Reshaping a small helical binder for a TetR-type protein

A lone glutamate stood out on the target's binding site, a mostly helical surface rich in methionines and aromatic rings. The target was an HTH tetR-type domain-containing protein, and the binder was a 64-residue miniprotein with four helices. All the structures and binding effects described here were inferred by computation, and none was observed in an experiment.

Target sequence: MVKQTFLNLPDEKKKRITAALLHEFSNHALIDAQVARIVKDANIARGAFYKYFDNLTDAYTYLYRIAIQEIHMNMHPSEKFDPAFFYDRVCEFISETQHSKYEAMMKLHMLRNEAALPSAMKTNSEQLLKMSPEMWSAMVLSHEVINSVFVDPENREKNLKRFKESLYLIDRGSKR

Starting binder sequence: MLTDEDISFVLFYGYLFGMKSEEALYEFLGMTKEEYDEMLEKSKSAEELYDRLSEFYKENLKKQ

Folding the sequences together gives this model.
Amino acid sequence: MVKQTFLNLPDEKKKRITAALLHEFSNHALIDAQVARIVKDANIARGAFYKYFDNLTDAYTYLYRIAIQEIHMNMHPSEKFDPAFFYDRVCEFISETQHSKYEAMMKLHMLRNEAALPSAMKTNSEQLLKMSPEMWSAMVLSHEVINSVFVDPENREKNLKRFKESLYLIDRGSKR
Amino acid sequence: MLTDEDISFVLFYGYLFGMKSEEALYEFLGMTKEEYDEMLEKSKSAEELYDRLSEFYKENLKKQ
């Protein structure tokens, strides 16, 4: 967890350290990150890093929380399963991420870092098992198409088209 | 008063950011299970649940 010592820093110093975190985690997956590069970039002592964060995972989590807050999305859910809702939310997520300073870090998050975080290993998924087949399918396909856009941007339009078509097939199947 | 579908919409947004379970979501937000369950009980729609979680999250990011 980020420590109160960091949160109490003057805004200019917090911003400088946060910028160093963003630089490190935009260029290196969490498993490859190094405290040494962060402290050099932030112009702080190595010991100061550990006054602010327990470890690299805590520093990463703090940065990711900021990124989520700055990547704004329309969060008005539909009343029912609606292919257009999921398609529009995915396109919005991709666009907001790509127009943010967090794009490179978010790409690494989705492709490399999700599995490396302790929270990804949480197995309390009872609510996921209660999802309707169509909701679960849309959720999984949404994550997959987002990954495909970041890994294979040359085929973005083809992948998004297949995603949209898949959502409409699922919708027709659920309306029996 | 929340349905499983209401909760599913909220979990979808968490999933886009890589929080692939209810536990992953509320732990990321800095909540206990008990605090999360209270918000589920108080909320009457997916939108209201999202608003409560968002407000809690914003408060947790601020100093103190």
């Amino acid at each position: 967890m980020v420590k109160q010592t960091f949160l109490n820093l003057p805004d200019e110093k917090k911003k400088r350290i946060t910028a160093a975190l963003l630089h490190e985690f935009s260029n290196h997956a969490l498993i490859d990150a190094q405290v040494a590069r962060i402290v050099k970039d932030a112009n702080i002592a190595r010991g100061a890093f550990y006054k602010y964060f327990d470890n690299l995972t805590d520093a990463y989590t703090y940065l990711y929380r900021i990124a989520i807050q700055e990547i704004h999305m329309n969060m008005h859910p539909s009343e029912k399963f609606d292919p257009a809702f999921f398609y529009d939310r995915v396109c919005e997520f991709i666009s907001e991420t790509q127009h943010s300073k967090y794009e490179a870090m978010m790409k690494l998050h989705m492709l490399r870092n999700e599995a490396a975080l302790p929270s990804a290993m949480k197995t309390n998924s009872e609510q996921l098992l209660k999802m309707s087949p169509e909701m679960w399918s849309a959720m999984v396909l949404s994550h997959e198409v987002i990954n495909s856009v970041f890994v294979d941007p040359e085929n973005r339009e083809k992948n998004l088209k297949r995603f949209k078509e898949s959502l409409y097939l699922i919708d027709r199947g659920s309306k029996r | 008063m929340l349905t499983d579908e209401d909760i599913s919409f909220v979990l979808f947004y968490g999933y886009l950011f890589g929080m692939k379970s209810e536990e992953a979501l509320y732990e990321f937000l800095g909540m206990t299970k008990e605090e999360y369950d209270e918000m589920l009980e108080k909320s009457k729609s997916a939108e209201e649940l999202y608003d409560r979680l968002s407000e809690f999250y914003k408060e947790n990011l601020k100093k103190q």

That glutamate, Glu114, formed a salt bridge with Lys20 of the binder. The binder's first helix lay along the hydrophobic surface, while its second and fourth helices touched neighbouring patches. Each design was compared with the parent, meaning the best sequence up to that point. Throughout, the changed residues belong to the binder and their contact partners to the target.

The first design changed Leu16 to Ile in helix 1, where the leucine rested against Phe93. This was expected to help binding, and Ile16 was carried forward. It kept Phe93 and also reached Ile146, although binder Phe17 lost its packing against Tyr64. Branching nearer the backbone probably fitted this hydrophobic spot better.

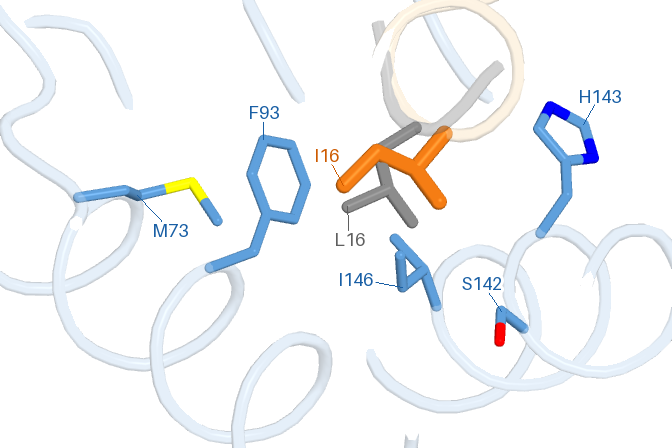
Leu16 to Ile near Phe93 and Ile146, with the old side chain in gray, the new one in orange and target residues in blue. In every panel, a dashed line is a polar contact in that particular model; the description keeps to bonds found in a majority of the models.

Next came Phe9 to Tyr, also in helix 1. The phenylalanine lay among Pro77, Ser78, Lys80, Phe85 and Met135. The predicted effect was negative, and the parent stayed. Tyrosine lost Ser78 and Lys80 and gained no hydrogen bond, so in this setting its hydroxyl may have lacked a partner.

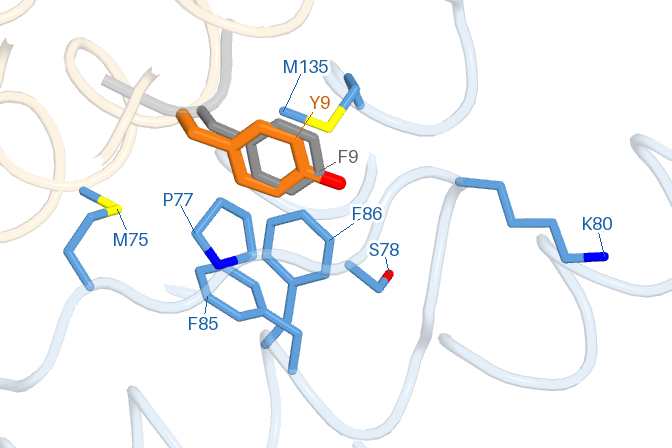
Phe9 to Tyr beside the target's Pro77, Ser78, Lys80, Phe85 and Met135.

The third design combined Ile16 to Asn with Glu47 to Gln and Lys58 to Tyr in helix 4. Ile16 touched Phe93 and Ile146, Glu47 hydrogen-bonded to His76, and Lys58 only grazed Gln69. The modelled interface deteriorated sharply. Asn16 left Phe93 and bonded to the backbone of His143, Gln47 switched to Met75, and Tyr58 leaned on Gln69. Putting an amide in a hydrophobic spot was a plausible cost, though it was not tested alone.

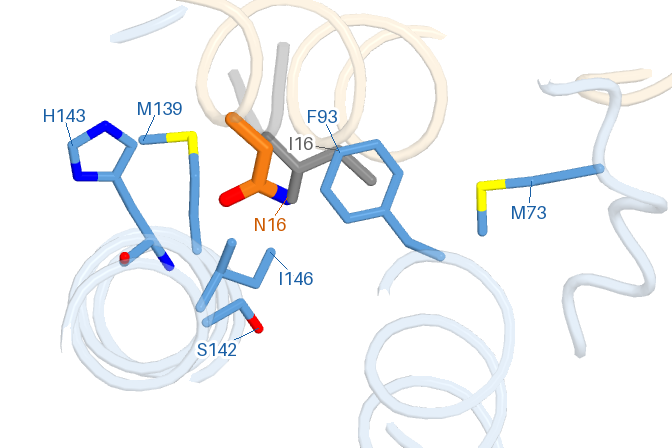
Ile16 to Asn among the target's Phe93, His143 and Ile146.

Ser8 to Ala and Tyr15 to Ala in helix 1 were then joined by Ser21 to Asp in the following loop. Ser8 contacted Met131 and Met135, Tyr15 covered Met139, Val140 and His143, and Ser21 brushed Lys122 and Leu128. These changes were predicted to diminish binding greatly, and no reliable placement of the binder emerged. Removing the large ring at position 15 may have contributed.

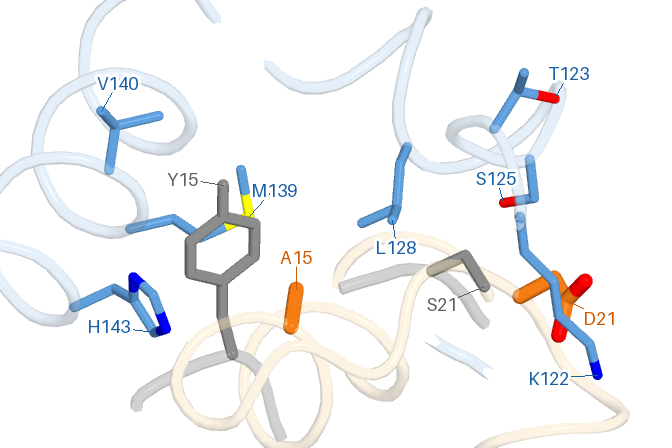
Tyr15 to Ala and Ser21 to Asp, with the target's Met139, Val140, His143, Lys122 and Leu128.

The fifth design changed only Tyr15 to Phe, taking the hydroxyl off the ring that lay over Met139, Val140 and His143. This was expected to hurt. Phenylalanine kept Met139 but traded Val140 and His143 for Trp136. The hydroxyl presumably helped position the ring, although it made no evident hydrogen bond.

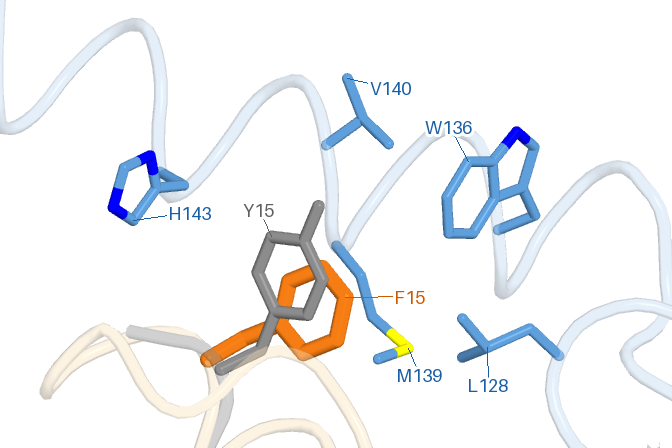
Tyr15 to Phe near the target's Trp136, Met139, Val140 and His143.

Leu11 to Asn, Tyr15 to Leu and Lys20 to Met followed together. Leu11, in helix 1, touched Gln127 and Leu128, and Tyr15 held its usual patch. Lys20, in the loop, paired with Glu114 and lay against His143. The predicted effect was strongly negative, leaving the binding arrangement uncertain. A hydrophobic side chain, a ring and a positive charge had all gone, and any of these losses could have mattered.

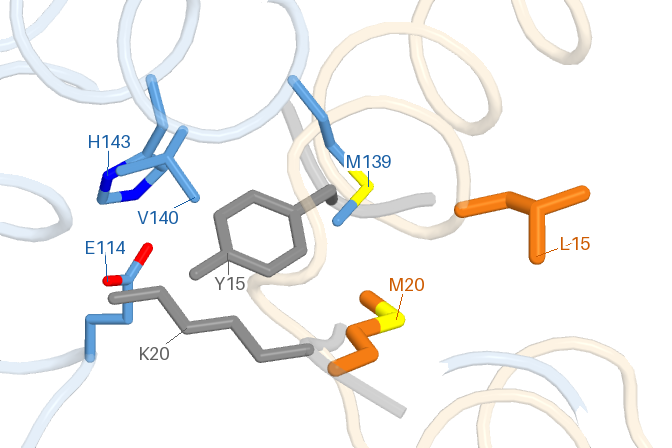
Lys20 to Met and Tyr15 to Leu, overlaid on the parent's pose, with the target's Glu114, Met139, Val140 and His143.

The seventh design made three changes in helix 1: Phe9 to Tyr, Phe12 to Ile and Phe17 to Ile. Phe9 occupied the pocket by Pro77, and Phe12 touched Phe85, Phe86, Arg89, Met139 and Ser142. Phe17 met Ile68 and Phe93, with its backbone bonded to Tyr64. The modelled interface improved, and this became the parent. Tyr9 now reached Phe86 and hydrogen-bonded to the backbone of Ser78. Ile12 nestled among Met75, Phe86, Met131, Met135 and Met139, while Ile17 kept Ile68 and the backbone bond. Since Tyr9 alone had been unfavourable, the smaller isoleucines may have let the helix settle in a way that suited it.

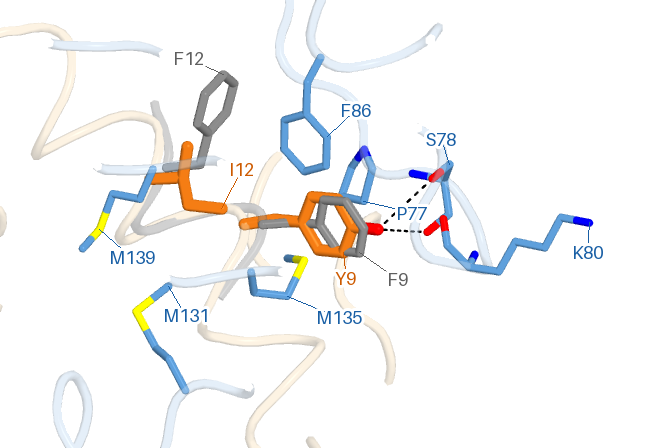
Phe9 to Tyr and Phe12 to Ile, with the target's Ser78, Phe86, Met131, Met135 and Met139.

Lys42 to Glu reversed a charge in helix 3, at a residue with no consistent target contact. Predicted binding was essentially unchanged, and the change was not kept. The glutamate also stayed clear of the target, which probably explained the indifference.

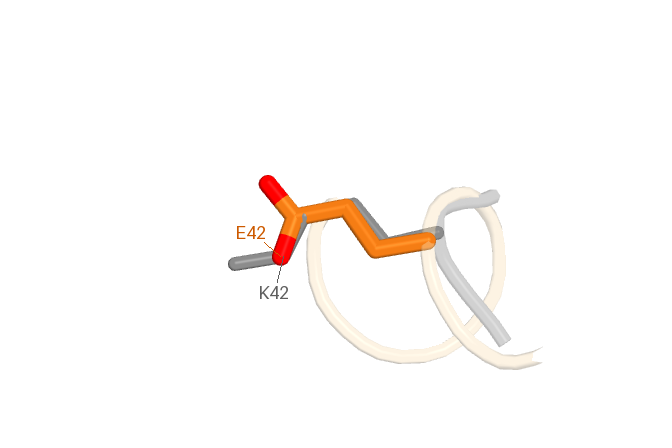
Lys42 to Glu, with no target residue near enough to be drawn.

The ninth design paired Glu23 to Phe and Glu27 to Gln in helix 2 with Glu47 to Gln. Both helix 2 glutamates formed salt bridges with Lys122, the backbone of Glu27 bonded to Arg65, and Glu47 skimmed His76 and Pro77. The combination was expected to hurt badly. Phe23 moved to Ser119, Gln27 moved to Thr61, and Gln47 remained marginal. Helix 1 also lost contact with Leu128, Val140 and Ser142, so the cost may have spread beyond the changed sites.

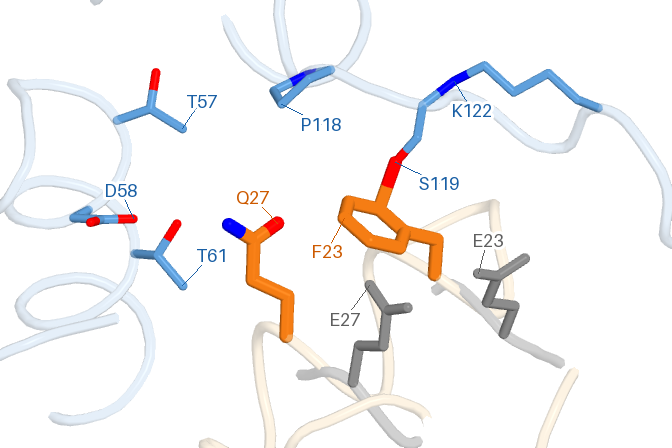
Glu27 to Gln and Glu23 to Phe near the target's Thr61, Ser119 and Lys122.

Ile12 to Leu, Tyr15 to Phe and Ile16 to Lys all fell in the middle of helix 1. Ile12 sat in the methionine cluster, Tyr15 over Met139, Val140 and His143, and Ile16 against Met73, Phe93, Ser142 and Ile146. A large loss of binding was predicted, with no dependable model of the complex. Phe15 had already been unfavourable alone, and a charge at hydrophobic position 16 likely added to the cost.

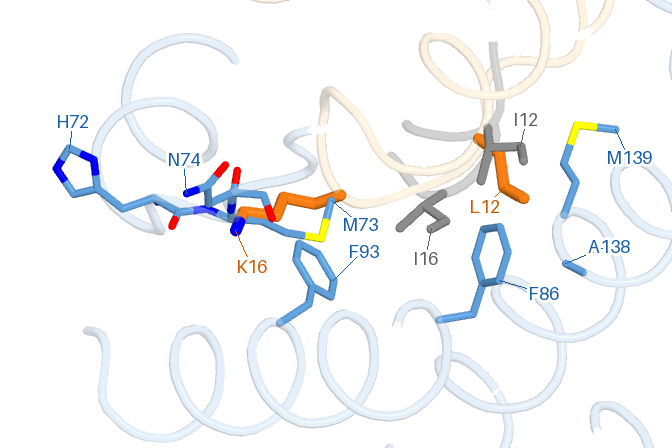
Ile16 to Lys and Ile12 to Leu, overlaid on the parent's pose, with the target's Met73, Phe86, Phe93 and Met139.

The eleventh design carried Tyr9 to Phe, Lys20 to Ile and Tyr57 to Met. Tyr9 filled its pocket and bonded to Ser78, and Lys20 paired with Glu114. Tyr57, in helix 4, lay against Arg65 and Gln69 and bonded to the Arg65 backbone. The modelled interface deteriorated severely, and the binder could not be placed with confidence. Removing the partner of Glu114 was again a possible cause, but was not isolated.

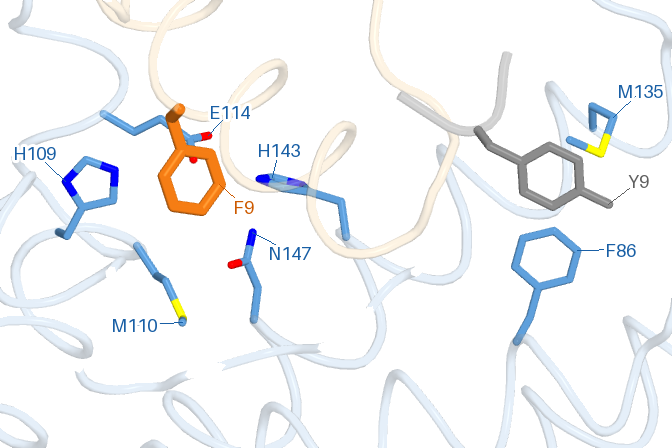
Tyr9 to Phe, overlaid on the parent's pose, with target residues including Phe86 and Met135.

Tyr9 to Ile then replaced the ring that touched Pro77, Phe85, Phe86 and Met135 and bonded to Ser78. The change was predicted to diminish binding. Isoleucine kept only Pro77 and Met135, and was probably too short to reach the target's phenylalanines.

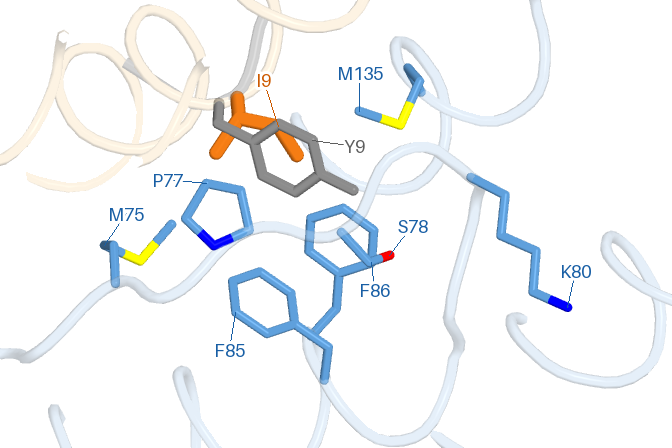
Tyr9 to Ile beside the target's Pro77, Ser78, Phe85, Phe86 and Met135.

The thirteenth design combined Leu11 to Ile, Met19 to Lys in the loop and Ala46 to Ser in helix 4. Leu11 contacted Gln127 and Leu128, Met19 rested on Tyr64, and Ala46 on Pro77. The predicted effect was heavily negative, and no trustworthy pose was found. Making nonpolar contacts polar may have been costly, though the new shape at position 11 could also have been responsible.

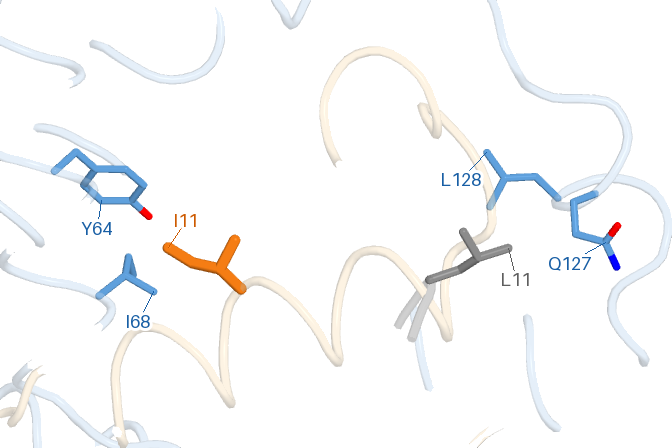
Leu11 to Ile, overlaid on the parent's pose, with target residues including Gln127 and Leu128.

Tyr13 to Phe in helix 1 came with Glu23 to Lys and Tyr57 to Phe. Tyr13 touched Met73 and Met75, Glu23 paired with Lys122, and Tyr57 met Arg65 and Gln69. This set was predicted to boost binding and became the parent. Phe13 kept Met73, Lys23 made no lasting contact, and Phe57 gave up its hydrogen bond but added Ile68. Binder Met19 and Lys20 engaged Ser119, the latter through a backbone hydrogen bond, and Lys20 also reached Ala120. The salt bridges to Lys122 and the bond from Tyr9 to Ser78 disappeared, so neither seemed essential. Better packing may have outweighed them, but no single change could be credited.

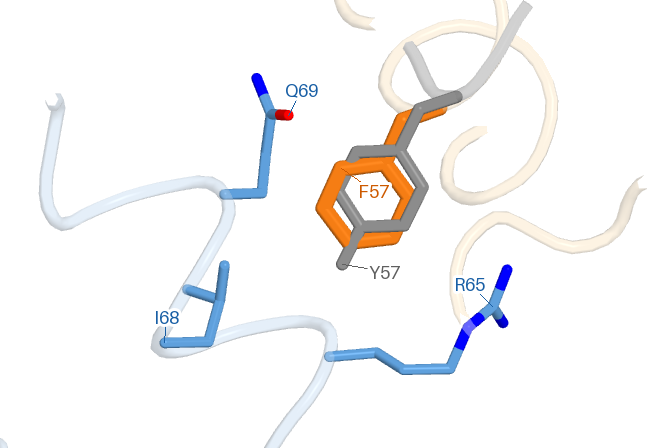
Tyr57 to Phe against the target's Arg65, Ile68 and Gln69.

The fifteenth design introduced Leu11 to Glu, Gly18 to His and Lys58 to Arg. Leu11 lay on Gln127 and Leu128, loop residue Gly18 passed lightly by Glu114, Ser119 and Ala120, and Lys58 touched Gln69. These changes were expected to hurt greatly, and the model gave no credible arrangement. A charge beside Leu128 and added bulk in the loop were both plausible causes.

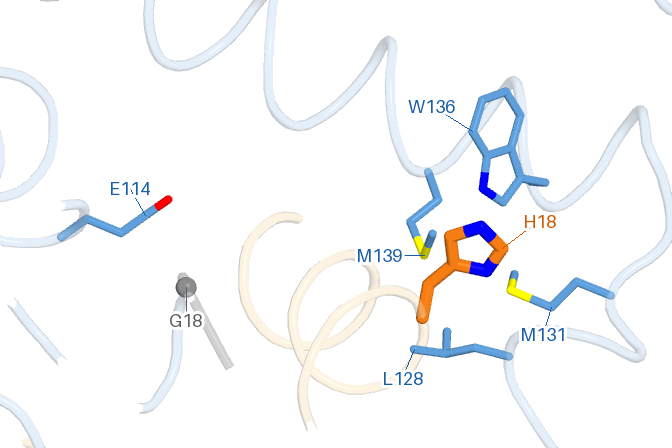
Gly18 to His, overlaid on the parent's pose, with target residues including Glu114, Leu128 and Met139.

Tyr9 to Leu altered a residue that now touched Met75, Pro77, Phe85, Phe86 and Met135. The modelled interface deteriorated. Leucine lost Met75 and Phe85, and binder Asp4 lost its hydrogen bond to Gln127. Like isoleucine, it seemed unable to span the pocket as a ring did.

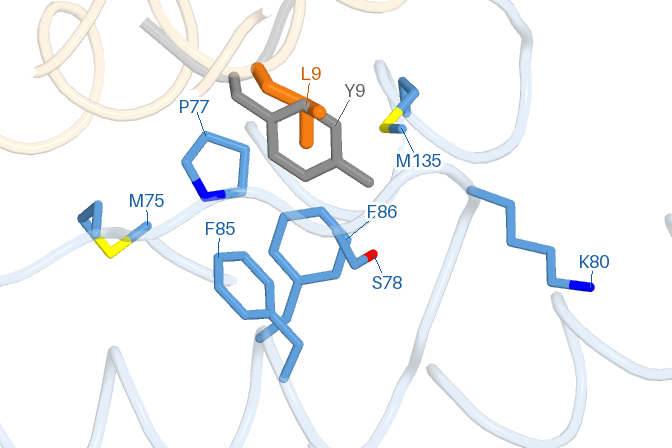
Tyr9 to Leu beside the target's Met75, Pro77, Phe85, Phe86 and Met135.

Lys63 to Arg lay at the end of helix 4, where the lysine scarcely reached Leu7. The predicted effect was neutral, and the parent was retained. Arginine kept the same charge and the same faint contact, so the target probably had little to distinguish.

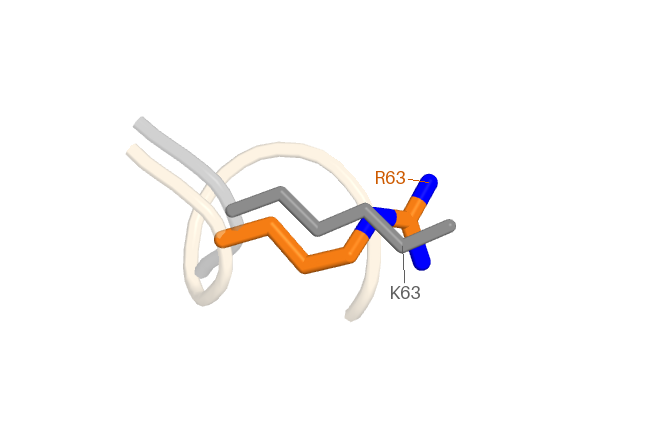
Lys63 to Arg, with no target residue within drawing range.

Ile17 to Phe restored the starting residue where isoleucine touched Ile68 and Phe93 and bonded to Tyr64 through its backbone. The reversal was expected to hurt. Phenylalanine added Met73 and a backbone bond to His109, but binder Met19 lost Tyr64 and binder Gln64 lost its bond to Arg65. The bulkier ring may have displaced its neighbours, though the contacts did not clearly explain the result.

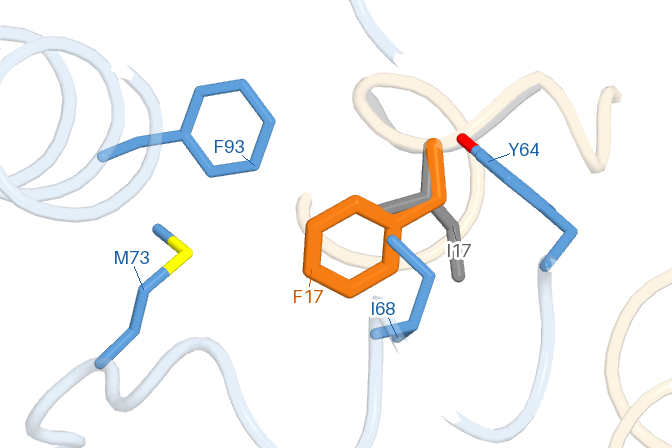
Ile17 to Phe among the target's Tyr64, Ile68, Met73 and Phe93.

The fourteenth design was the best overall, predicted to bind far better than the start. It carried the new residues Tyr9, Ile12, Phe13, Ile16, Ile17, Lys23 and Phe57.

Final binder sequence: MLTDEDISYVLIFGYIIGMKSEKALYEFLGMTKEEYDEMLEKSKSAEELYDRLSEFFKENLKKQ

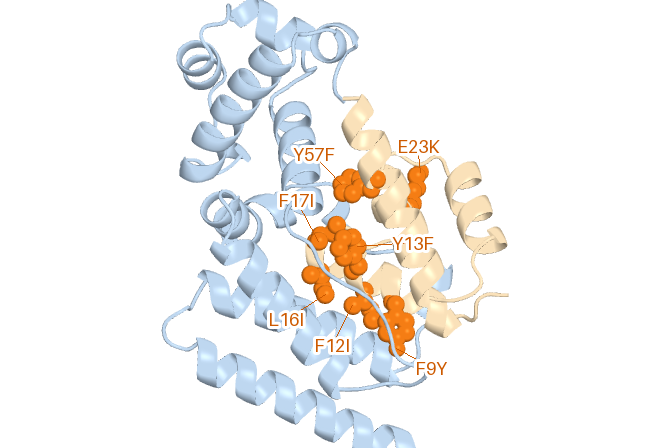
The final complex, with the target in pale blue, the binder in pale orange and the side chains that differ from the start as orange spheres.

For this target, the predictions favoured an interface carried by the hydrophobic face of helix 1. Binder position 9 did best with a ring spanning the target's Pro77, Phe85 and Phe86, with tyrosine succeeding only alongside the isoleucines at 12 and 17. Position 15 preferred tyrosine over Met139, Val140 and His143, and positions 16 and 17 preferred compact isoleucines near Phe93. Support was less direct for Ile12 among the methionines, Leu11 beside Leu128, Lys20 opposite Glu114, and phenylalanines at 13 and 57, because these positions were only changed in groups.

The predictions argued against aliphatic residues at 9 and phenylalanine at 15 or 17. More tentatively, they disfavoured polar or charged side chains at 11, 16 and 19, and removing the charge at 20. The changes tried at 42 and 63, outside the main interface, offered no predicted gain.